Substitutions in a minibinder against Neptunomonas tRNA 2-thiouridine synthesizing protein B

The surface that the binder covered on its target, tRNA 2-thiouridine synthesizing protein B from Neptunomonas, combined a largely nonpolar helical face, several acidic side chains and a strand near the end of the chain. The binder, an 86-residue minibinder, met it with a helix and two strands.

Target sequence: MTTLHTINKPPSNAALWHSCIAALLPGDTLLIIENGVYAATHTIIAQQLSTLEEIDISFLSADLQARGLILADNNKISAVDDQQFVELACQHSKTVSWF

Starting binder sequence: NNNNEPRIVEIEGIKFIFQGDTLYVEVLGKKFKFTDAGIRSKVLTKFAEGLEDLNDKTAGLSEEERQKEVKQFQKEFKEFLEEVSQ

Modelled complex:
């Protein structure tokens, strides 16, 4: 049993981000959406996300594009489109929204 | 991603049609169009939450009982789509 987590607030909401990251378990996906995608320009959060083991980290590409943000892909972090969002919802048995 | 053809996914009687920056959703005979990225994110988030709730409610149910819950999920999702498309 694995969980899809979504987070829609920027890293300036430090309490929310801390709670979200603390809840991640092996096999979970963190999908960063809406204003959460500003994590792409937040050096400390980006570094923290890159150290998470067995967690898939994804940014919703539509939200990046709407804000003019470009995600530098690496082995740990990727961009996903709306279709892939639906697929992630189907692949995980639980969904938790962090807002 | 430059794509001339729509991509179509159907889950639990809800049809998602992805074409460029436009999301279409068809459910219970009605089609909705969303072009705003923020509204699309809310729609997909609501779908993900509803699907998880459906799966929890229907674990261990007969197919007939499951179909009743699927119809209720479709109705609730349609009502949400009506709210956000105003």

All structures and changes in binding described here were computed, and none was checked by experiment.

At the start, the binder's strands lay over target Gln83, Val86 and Cys90, while its helix ran from target Ala62 and Asp63, past Phe85, to Lys94 and Thr95. Each mutant was compared with the reference, meaning the best design up to that point, and every substitution was made in the binder.

Ile11Val probably left the binder holding the target more tightly, according to the prediction, and this mutant became the reference. On the binder's first strand, both isoleucine and valine rested against target Cys90. Valine kept the branched, nonpolar character with one carbon fewer, but the unchanged contact did not explain the gain.

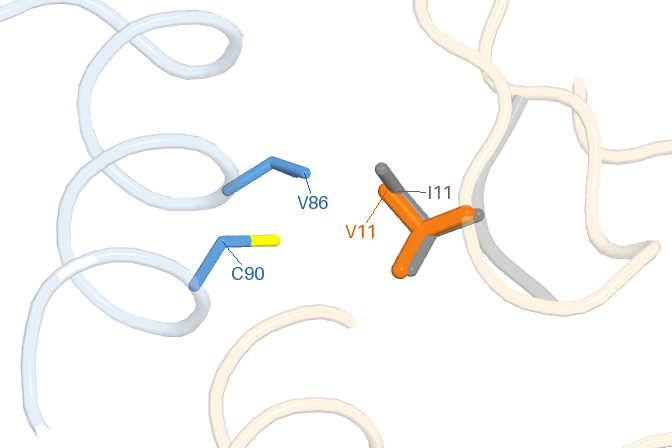
Ile11Val is shown beside target Val86 and Cys90, with the old side chain in gray, the new one in orange and target residues in blue. Dashes in these pictures mark polar contacts in a single prediction; the description keeps to bonds found in a majority of the models.

In comparison to the reference, the binder carrying Phe16Tyr/Thr45Ser showed a predicted loss of affinity and was set aside. Either ring at position 16, on the second strand, lay against target Val86. In the helix, Thr45 had grazed target Thr6, Ile33, Phe85 and Ser97, whereas serine reached only Ile33 and Phe85. The cost may have come from placing a hydroxyl near a nonpolar patch, from removing threonine's methyl group, or from both.

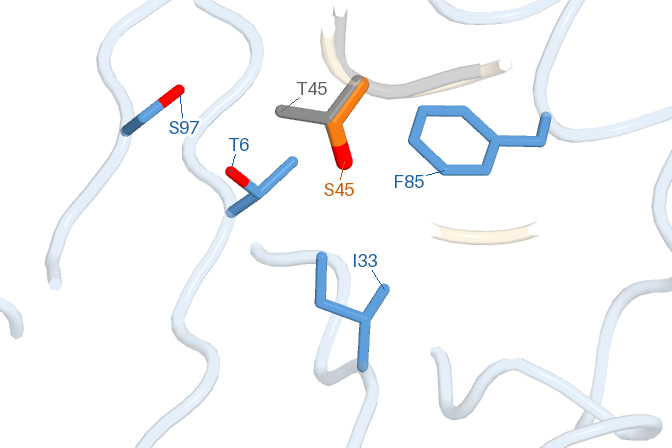
Thr45Ser is shown with target Thr6, Ile33, Phe85 and Ser97.

Given Ala37Lys/Glu52Gln, binding was expected to be greatly diminished, and the reference stood. Early in the helix, Lys37 kept alanine's contact with target Ala62 and extended to Gln65. Farther along, Gln52 hydrogen-bonded to the backbone of target Thr95 but gave up glutamate's contact with Lys94. Binder Ser41 and Phe47 also parted from target Glu34 and Ala89, respectively, suggesting a wider disturbance that could not be assigned to either substitution.

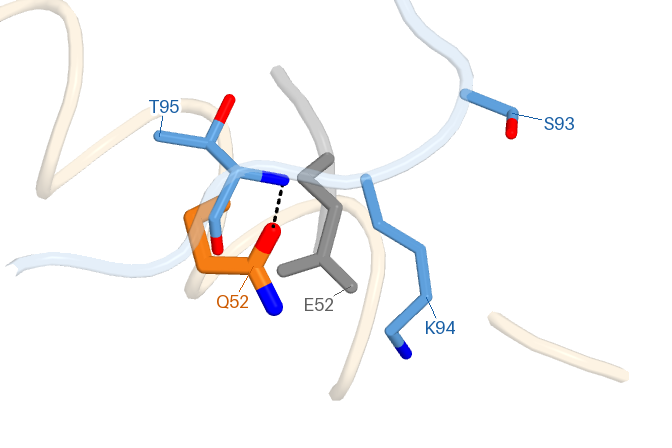
Glu52Gln is shown with target Ser93, Lys94 and Thr95.

Relative to the reference, Val11Phe/Arg40Lys sharply weakened the modelled association and was not kept. Val11 had touched target Cys90, and Arg40 in the helix had formed a salt bridge with target Asp82. The mutant could not be placed reliably on the target, so its contacts were unknown. Crowding by the ring and poorer pairing by the shorter lysine were only possibilities.

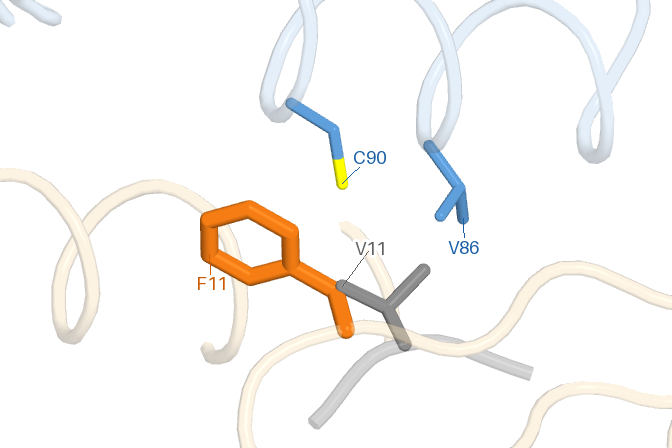
Val11Phe is shown with target Val86 and Cys90.

Engineered into the reference, Ala37Leu/Ser41Gln loosened predicted binding considerably and was dropped. Leu37 still met target Ala62. Gln41 retained serine's hydrogen bond to target Asp63 but leaned on Leu60 instead of Glu34, and the neighbouring binder Lys42 lost its salt bridge to that glutamate. The longer side chain at 41 may have fitted poorly, although leucine could have contributed.

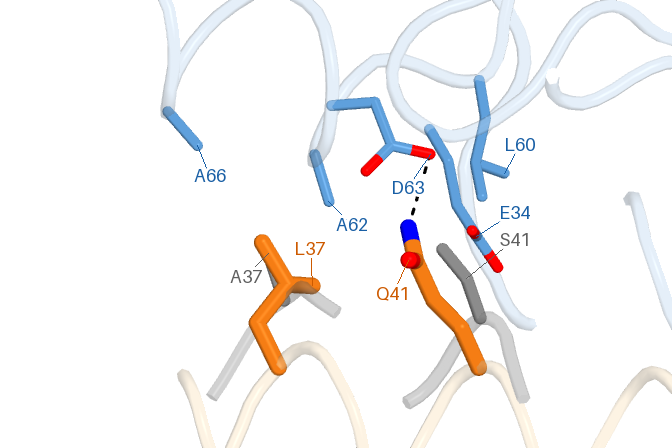
Ser41Gln and Ala37Leu are shown with target Glu34, Leu60, Ala62, Asp63 and Ala66.

Val9Lys/Gly38Val probably made the modelled binding tighter, and both substitutions were carried forward. On the first strand, Val9 had rested on target Gln83, while lysine only brushed Val86 and Cys90. In the helix, Val38 just reached target Ala66, where glycine had made no lasting contact. Elsewhere, binder Thr45, Ala48 and Leu51 gained contacts with target Ile33, Phe85 and Ala89, respectively, as binder Ser41 and Phe47 lost theirs with Glu34 and Ala89. The benefit may therefore have come from a resettling of the helix.

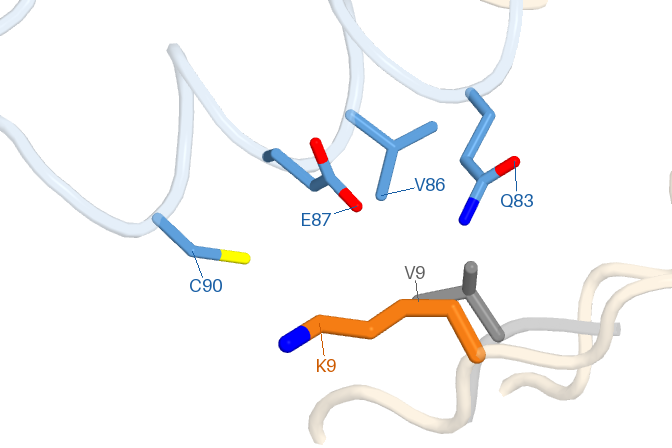
Val9Lys is shown with target Gln83, Val86, Glu87 and Cys90.

Compared with that reference, the binder carrying Ser41Thr/Glu52Ser showed a gain in predicted affinity and replaced it. Thr41 preserved the hydrogen bond to target Asp63 and now nestled among Ile33, Glu34, Leu60 and Asp63, so its added methyl group plausibly filled space that serine had left open. Ser52, like the glutamate in the reference, lay against target Lys94 and Thr95 and bonded to the Thr95 backbone. Binder Phe47 regained target Ala89, binder Ala48 moved from target Phe85 to Thr95, and binder Asn55 bonded to the backbone of target Ser93, though binder Thr45 left target Ile33. The share owed to each substitution was unresolved.

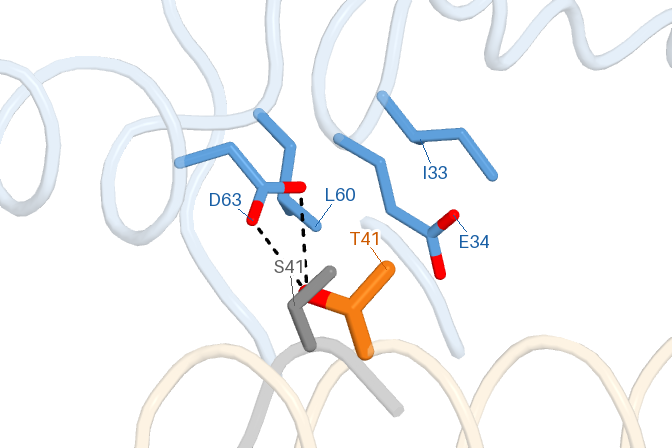
Ser41Thr is shown with target Ile33, Glu34, Leu60 and Asp63.

With Lys9Leu/Glu49Gln, the model expected essentially unaltered binding, so the reference stayed. Leu9 settled onto target Gln83 and Val86, where lysine had only skimmed Val86, but binder Arg7 lost its salt bridge to target Asp81. In the helix, Gln49 maintained glutamate's hydrogen bond to target Ser97, which apparently needed no charge.

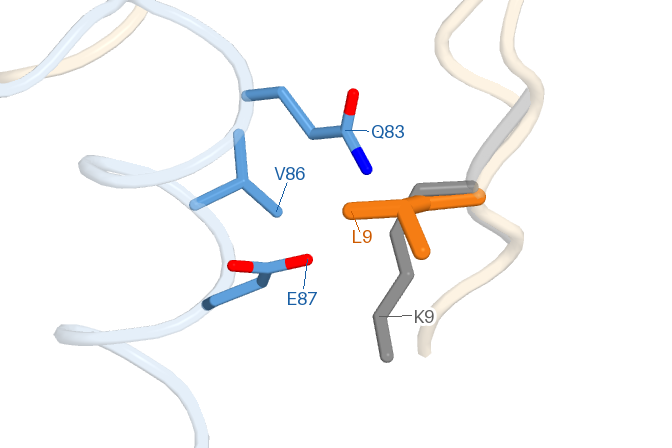
Lys9Leu is shown with target Gln83, Val86 and Glu87.

Relative to the reference, Arg7Lys/Ala37Val did not appreciably alter the computed association and was not adopted. On the first strand, Lys7 reproduced arginine's salt bridge to target Asp81 and its contact with Gln83, though not the hydrogen bond to that glutamine. Val37 touched target Ala66 as well as Ala62.

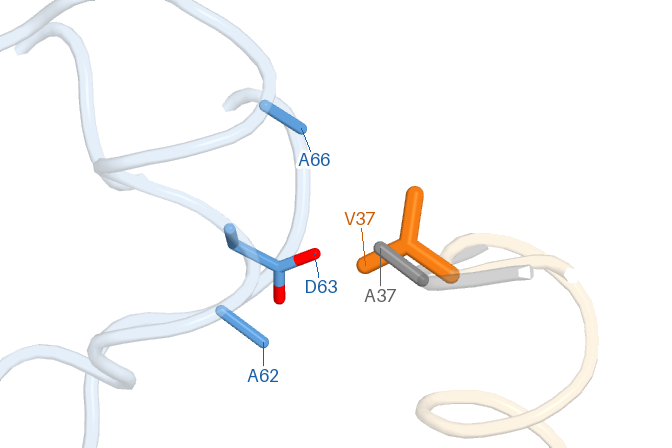
Ala37Val is shown with target Ala62, Asp63 and Ala66.

Introduced into the reference, Val38Gly roughly preserved predicted binding, and valine was retained. Neither residue held a lasting contact with the target here, and the salt bridge from binder Arg7 to target Asp81 disappeared without evident cost. This reversal pointed to Val9Lys as the likelier source of the earlier paired gain, although the binder had since changed elsewhere.

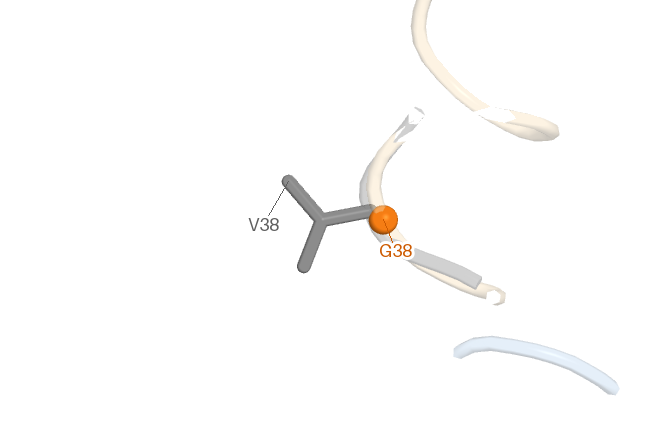
Val38Gly is shown with no target residue near enough to be drawn.

Ala37Val alone probably left the binder holding the target about as tightly in the model, and alanine stayed. Valine again added target Ala66 to the existing contact with Ala62. Extra nonpolar contact at this end of the helix thus seemed to offer little.

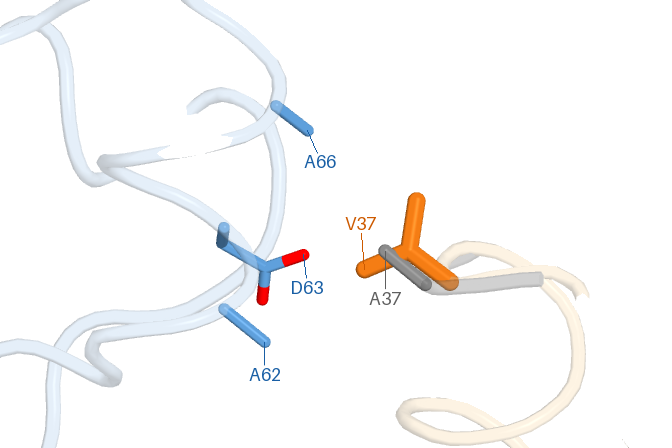
Ala37Val is shown beside target Ala62, Asp63 and Ala66.

In comparison to the reference, the binder carrying Thr41Tyr/Ser52Glu showed a large loss of predicted affinity and was discarded. No trustworthy arrangement of the complex emerged, so new contacts could not be read. Because glutamate at 52 had been accommodated in earlier designs, suspicion fell mainly on tyrosine, whose ring was probably too large for threonine's place among target Ile33, Glu34, Leu60 and Asp63.

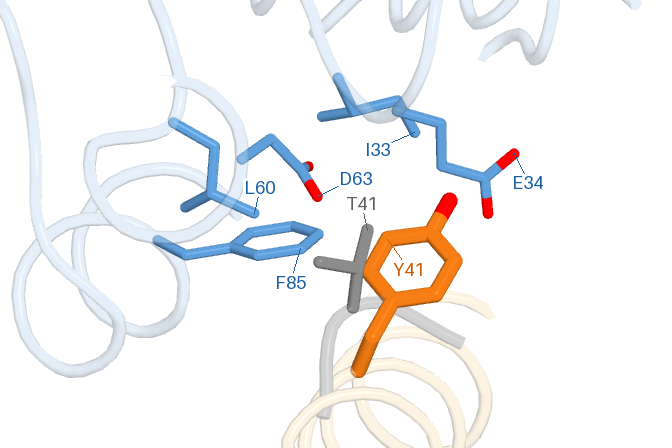
Thr41Tyr is shown with target Ile33, Glu34, Leu60, Asp63 and Phe85.

Given Thr41Ile/Asn55Arg, the model expected diminished binding, and the reference was unchanged. Isoleucine, branched like threonine but lacking its hydroxyl, still touched target Glu34 and Leu60 but lost Ile33 and the hydrogen bond to Asp63. Farther along the helix, Arg55 exchanged asparagine's bond to the backbone of target Ser93 for backbone bonds to Ala89, Cys90 and His92. Binder Ala37 also left target Ala62, and binder Phe47 and Leu51 left target Ala89. The missing hydroxyl was a plausible cause, though it was not tested alone.

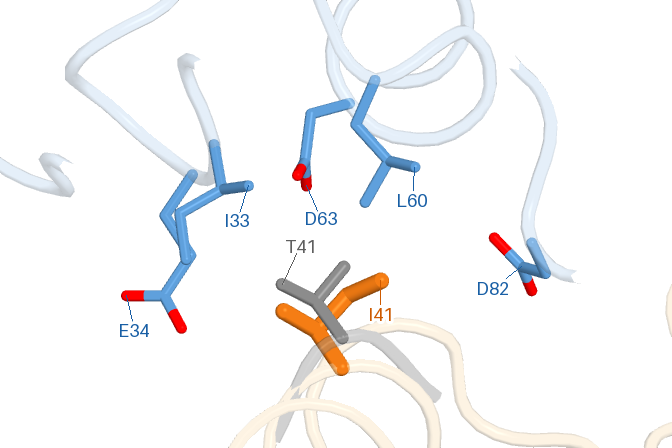
Thr41Ile is shown with target Ile33, Glu34, Leu60, Asp63 and Asp82.

Relative to the reference, Phe18Leu/Phe47Val made little difference to the predicted association and was not carried forward. On the second strand, Phe18 had covered target Asp82, Gln83 and Val86, whereas leucine met Asp81 and Asp82. In the helix, Val47 fell short of target Val86 and Ala89, and binder Leu51 lost target Ala89 and Cys90. The first strand may have compensated, since its Ile8 backbone bonded to target Gln83 and its Lys9 settled against target Gln83 and Val86.

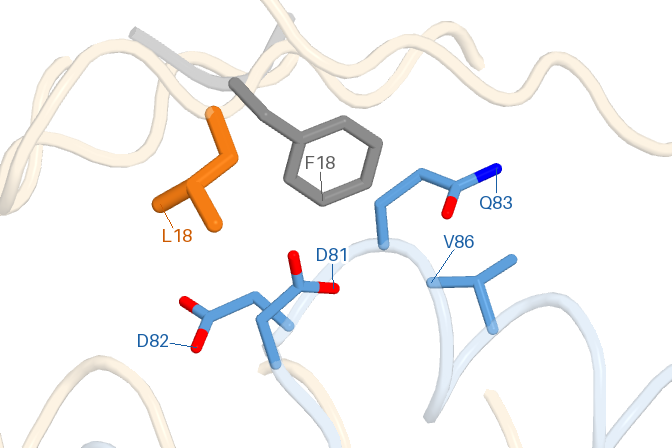
Phe18Leu is shown with target Asp81, Asp82, Gln83 and Val86.

Built into the reference, Arg40Gly/Ser52Val loosened computed binding and was set aside. Glycine removed the salt bridge to target Asp82 and, being flexible, may also have destabilized the helix. Val52 stayed against target Lys94 and Thr95 but had no hydroxyl to bond to the backbone. Binder Asn55 lost its bond to target Ser93, and binder Phe47 and Leu51 drew away from target Ala89. Either substitution could have been responsible.

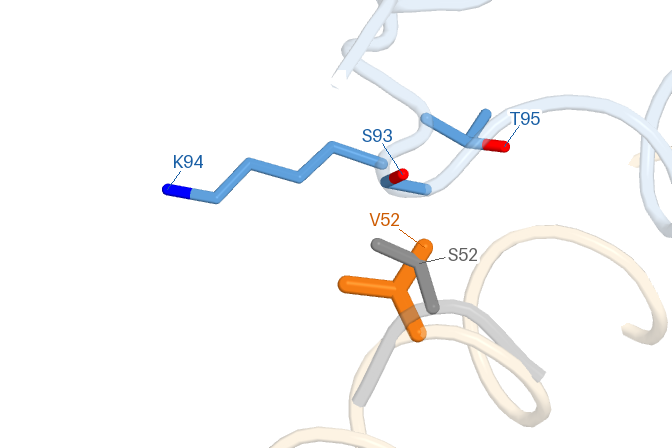
Ser52Val is shown with target Ser93, Lys94 and Thr95.

Asn55Lys probably left the modelled binding just as tight, and asparagine was kept. Lysine traded the backbone bond to target Ser93 for bonds to the backbone of Ala89, Cys90 and His92, much as arginine had. That this exchange was neutral strengthened the inference that isoleucine had caused the loss in Thr41Ile/Asn55Arg.

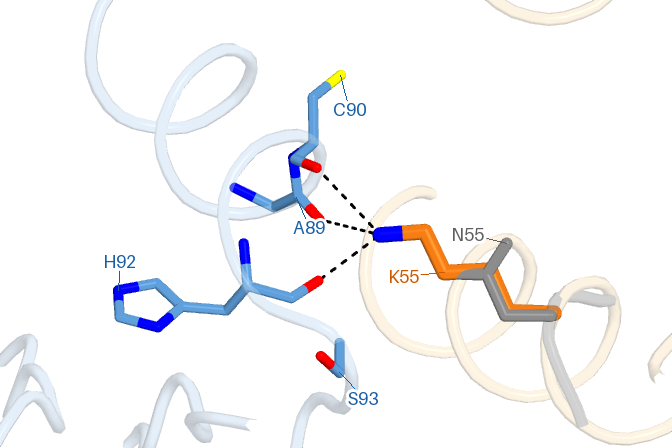
Asn55Lys is shown with target Ala89, Cys90, His92 and Ser93.

Compared with the reference, the binder carrying Val11Tyr/Thr41Glu showed lower predicted affinity and was dropped. Glu41 still touched target Leu60, but it lost threonine's hydrogen bond and brought a negative charge close to target Glu34 and Asp63. Nearby, binder Lys42 and Ala37 lost their respective partners, Glu34 and Ala62. Tyr11 reached target Val86 as well as Cys90, binder Phe18 left that valine, and binder Lys9 gained contact with target Gln83 and a salt bridge to Glu87. Charge repulsion was the simplest explanation, although a cost from tyrosine could not be excluded.

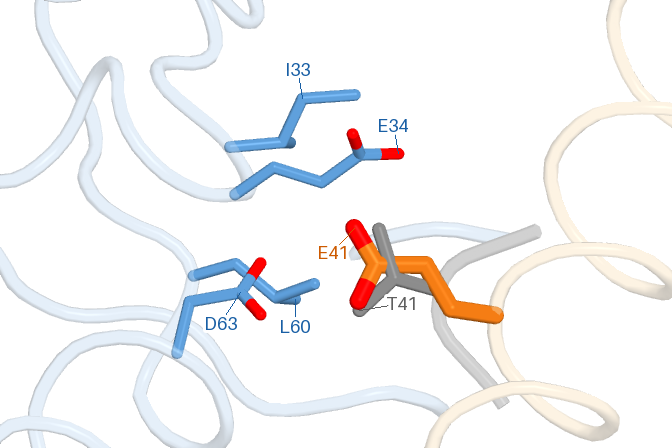
Thr41Glu is shown with target Ile33, Glu34, Leu60 and Asp63.

Given Ser52Asn, binding was expected to be about the same, and serine remained. Asparagine likewise lay against target Lys94 and Thr95 and bonded to the Thr95 backbone, suggesting that another compact polar residue could serve. Binder Arg7 lost its salt bridge to target Asp81 and its hydrogen bond to Gln83, and binder Phe47 left target Ala89, with no clear penalty.

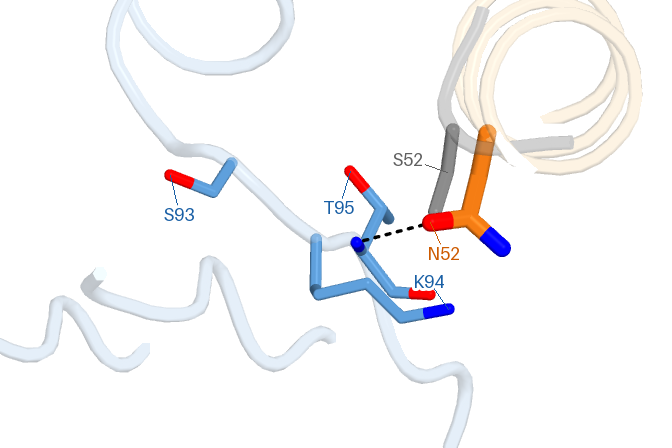
Ser52Asn is shown with target Ser93, Lys94 and Thr95.

The best design in the series carried Val9Lys/Ile11Val/Gly38Val/Ser41Thr/Glu52Ser. It was predicted to bind far better than the starting binder, and its interface was modelled with confidence.

Final binder sequence: NNNNEPRIKEVEGIKFIFQGDTLYVEVLGKKFKFTDAVIRTKVLTKFAEGLSDLNDKTAGLSEEERQKEVKQFQKEFKEFLEEVSQ

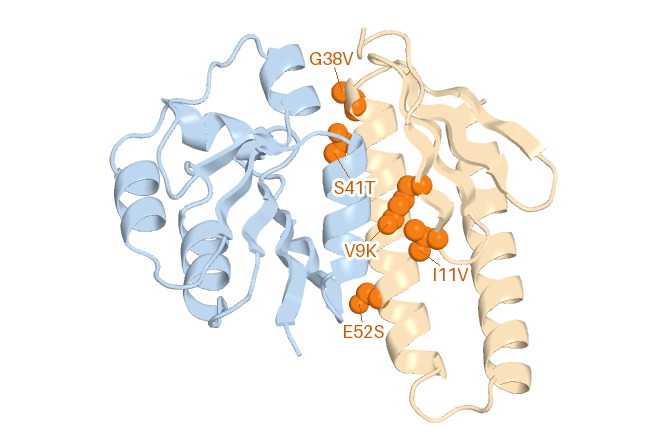
The whole final complex is shown with the target in pale blue, the binder in pale orange and the side chains that differ from the start as orange spheres.

Taken together, the predictions favored a small hydroxyl-bearing residue at binder position 41, preferably threonine, which bonded to target Asp63 while fitting against Ile33, Glu34 and Leu60. Around it they favored keeping binder Arg40 and Lys42 opposite target Asp82 and Glu34. Along the target's terminal strand and the adjoining loop, they favored hydrogen-bonding side chains: serine or asparagine at binder position 52, glutamate or glutamine at 49, and asparagine or lysine at 55. Over target Phe85, Val86, Ala89 and Cys90, the preferred design laid a nonpolar surface of Val11, Phe16, Phe18, Leu44, Phe47 and Leu51, with valine ranked above isoleucine at 11 and smaller residues tolerated at 18 and 47 together. Binder positions 7, 9 and 38 allowed some variation, and 37 accepted alanine or valine.

The predictions disfavored mutants with a long, bulky, acidic or purely nonpolar residue at binder position 41, an aromatic ring at 11, lysine or leucine at 37, lysine or glycine at 40, glutamine or valine at 52, or Phe16Tyr together with Thr45Ser. Each of these came in a pair of substitutions, so the individual cautions remained inferences, best supported at position 41.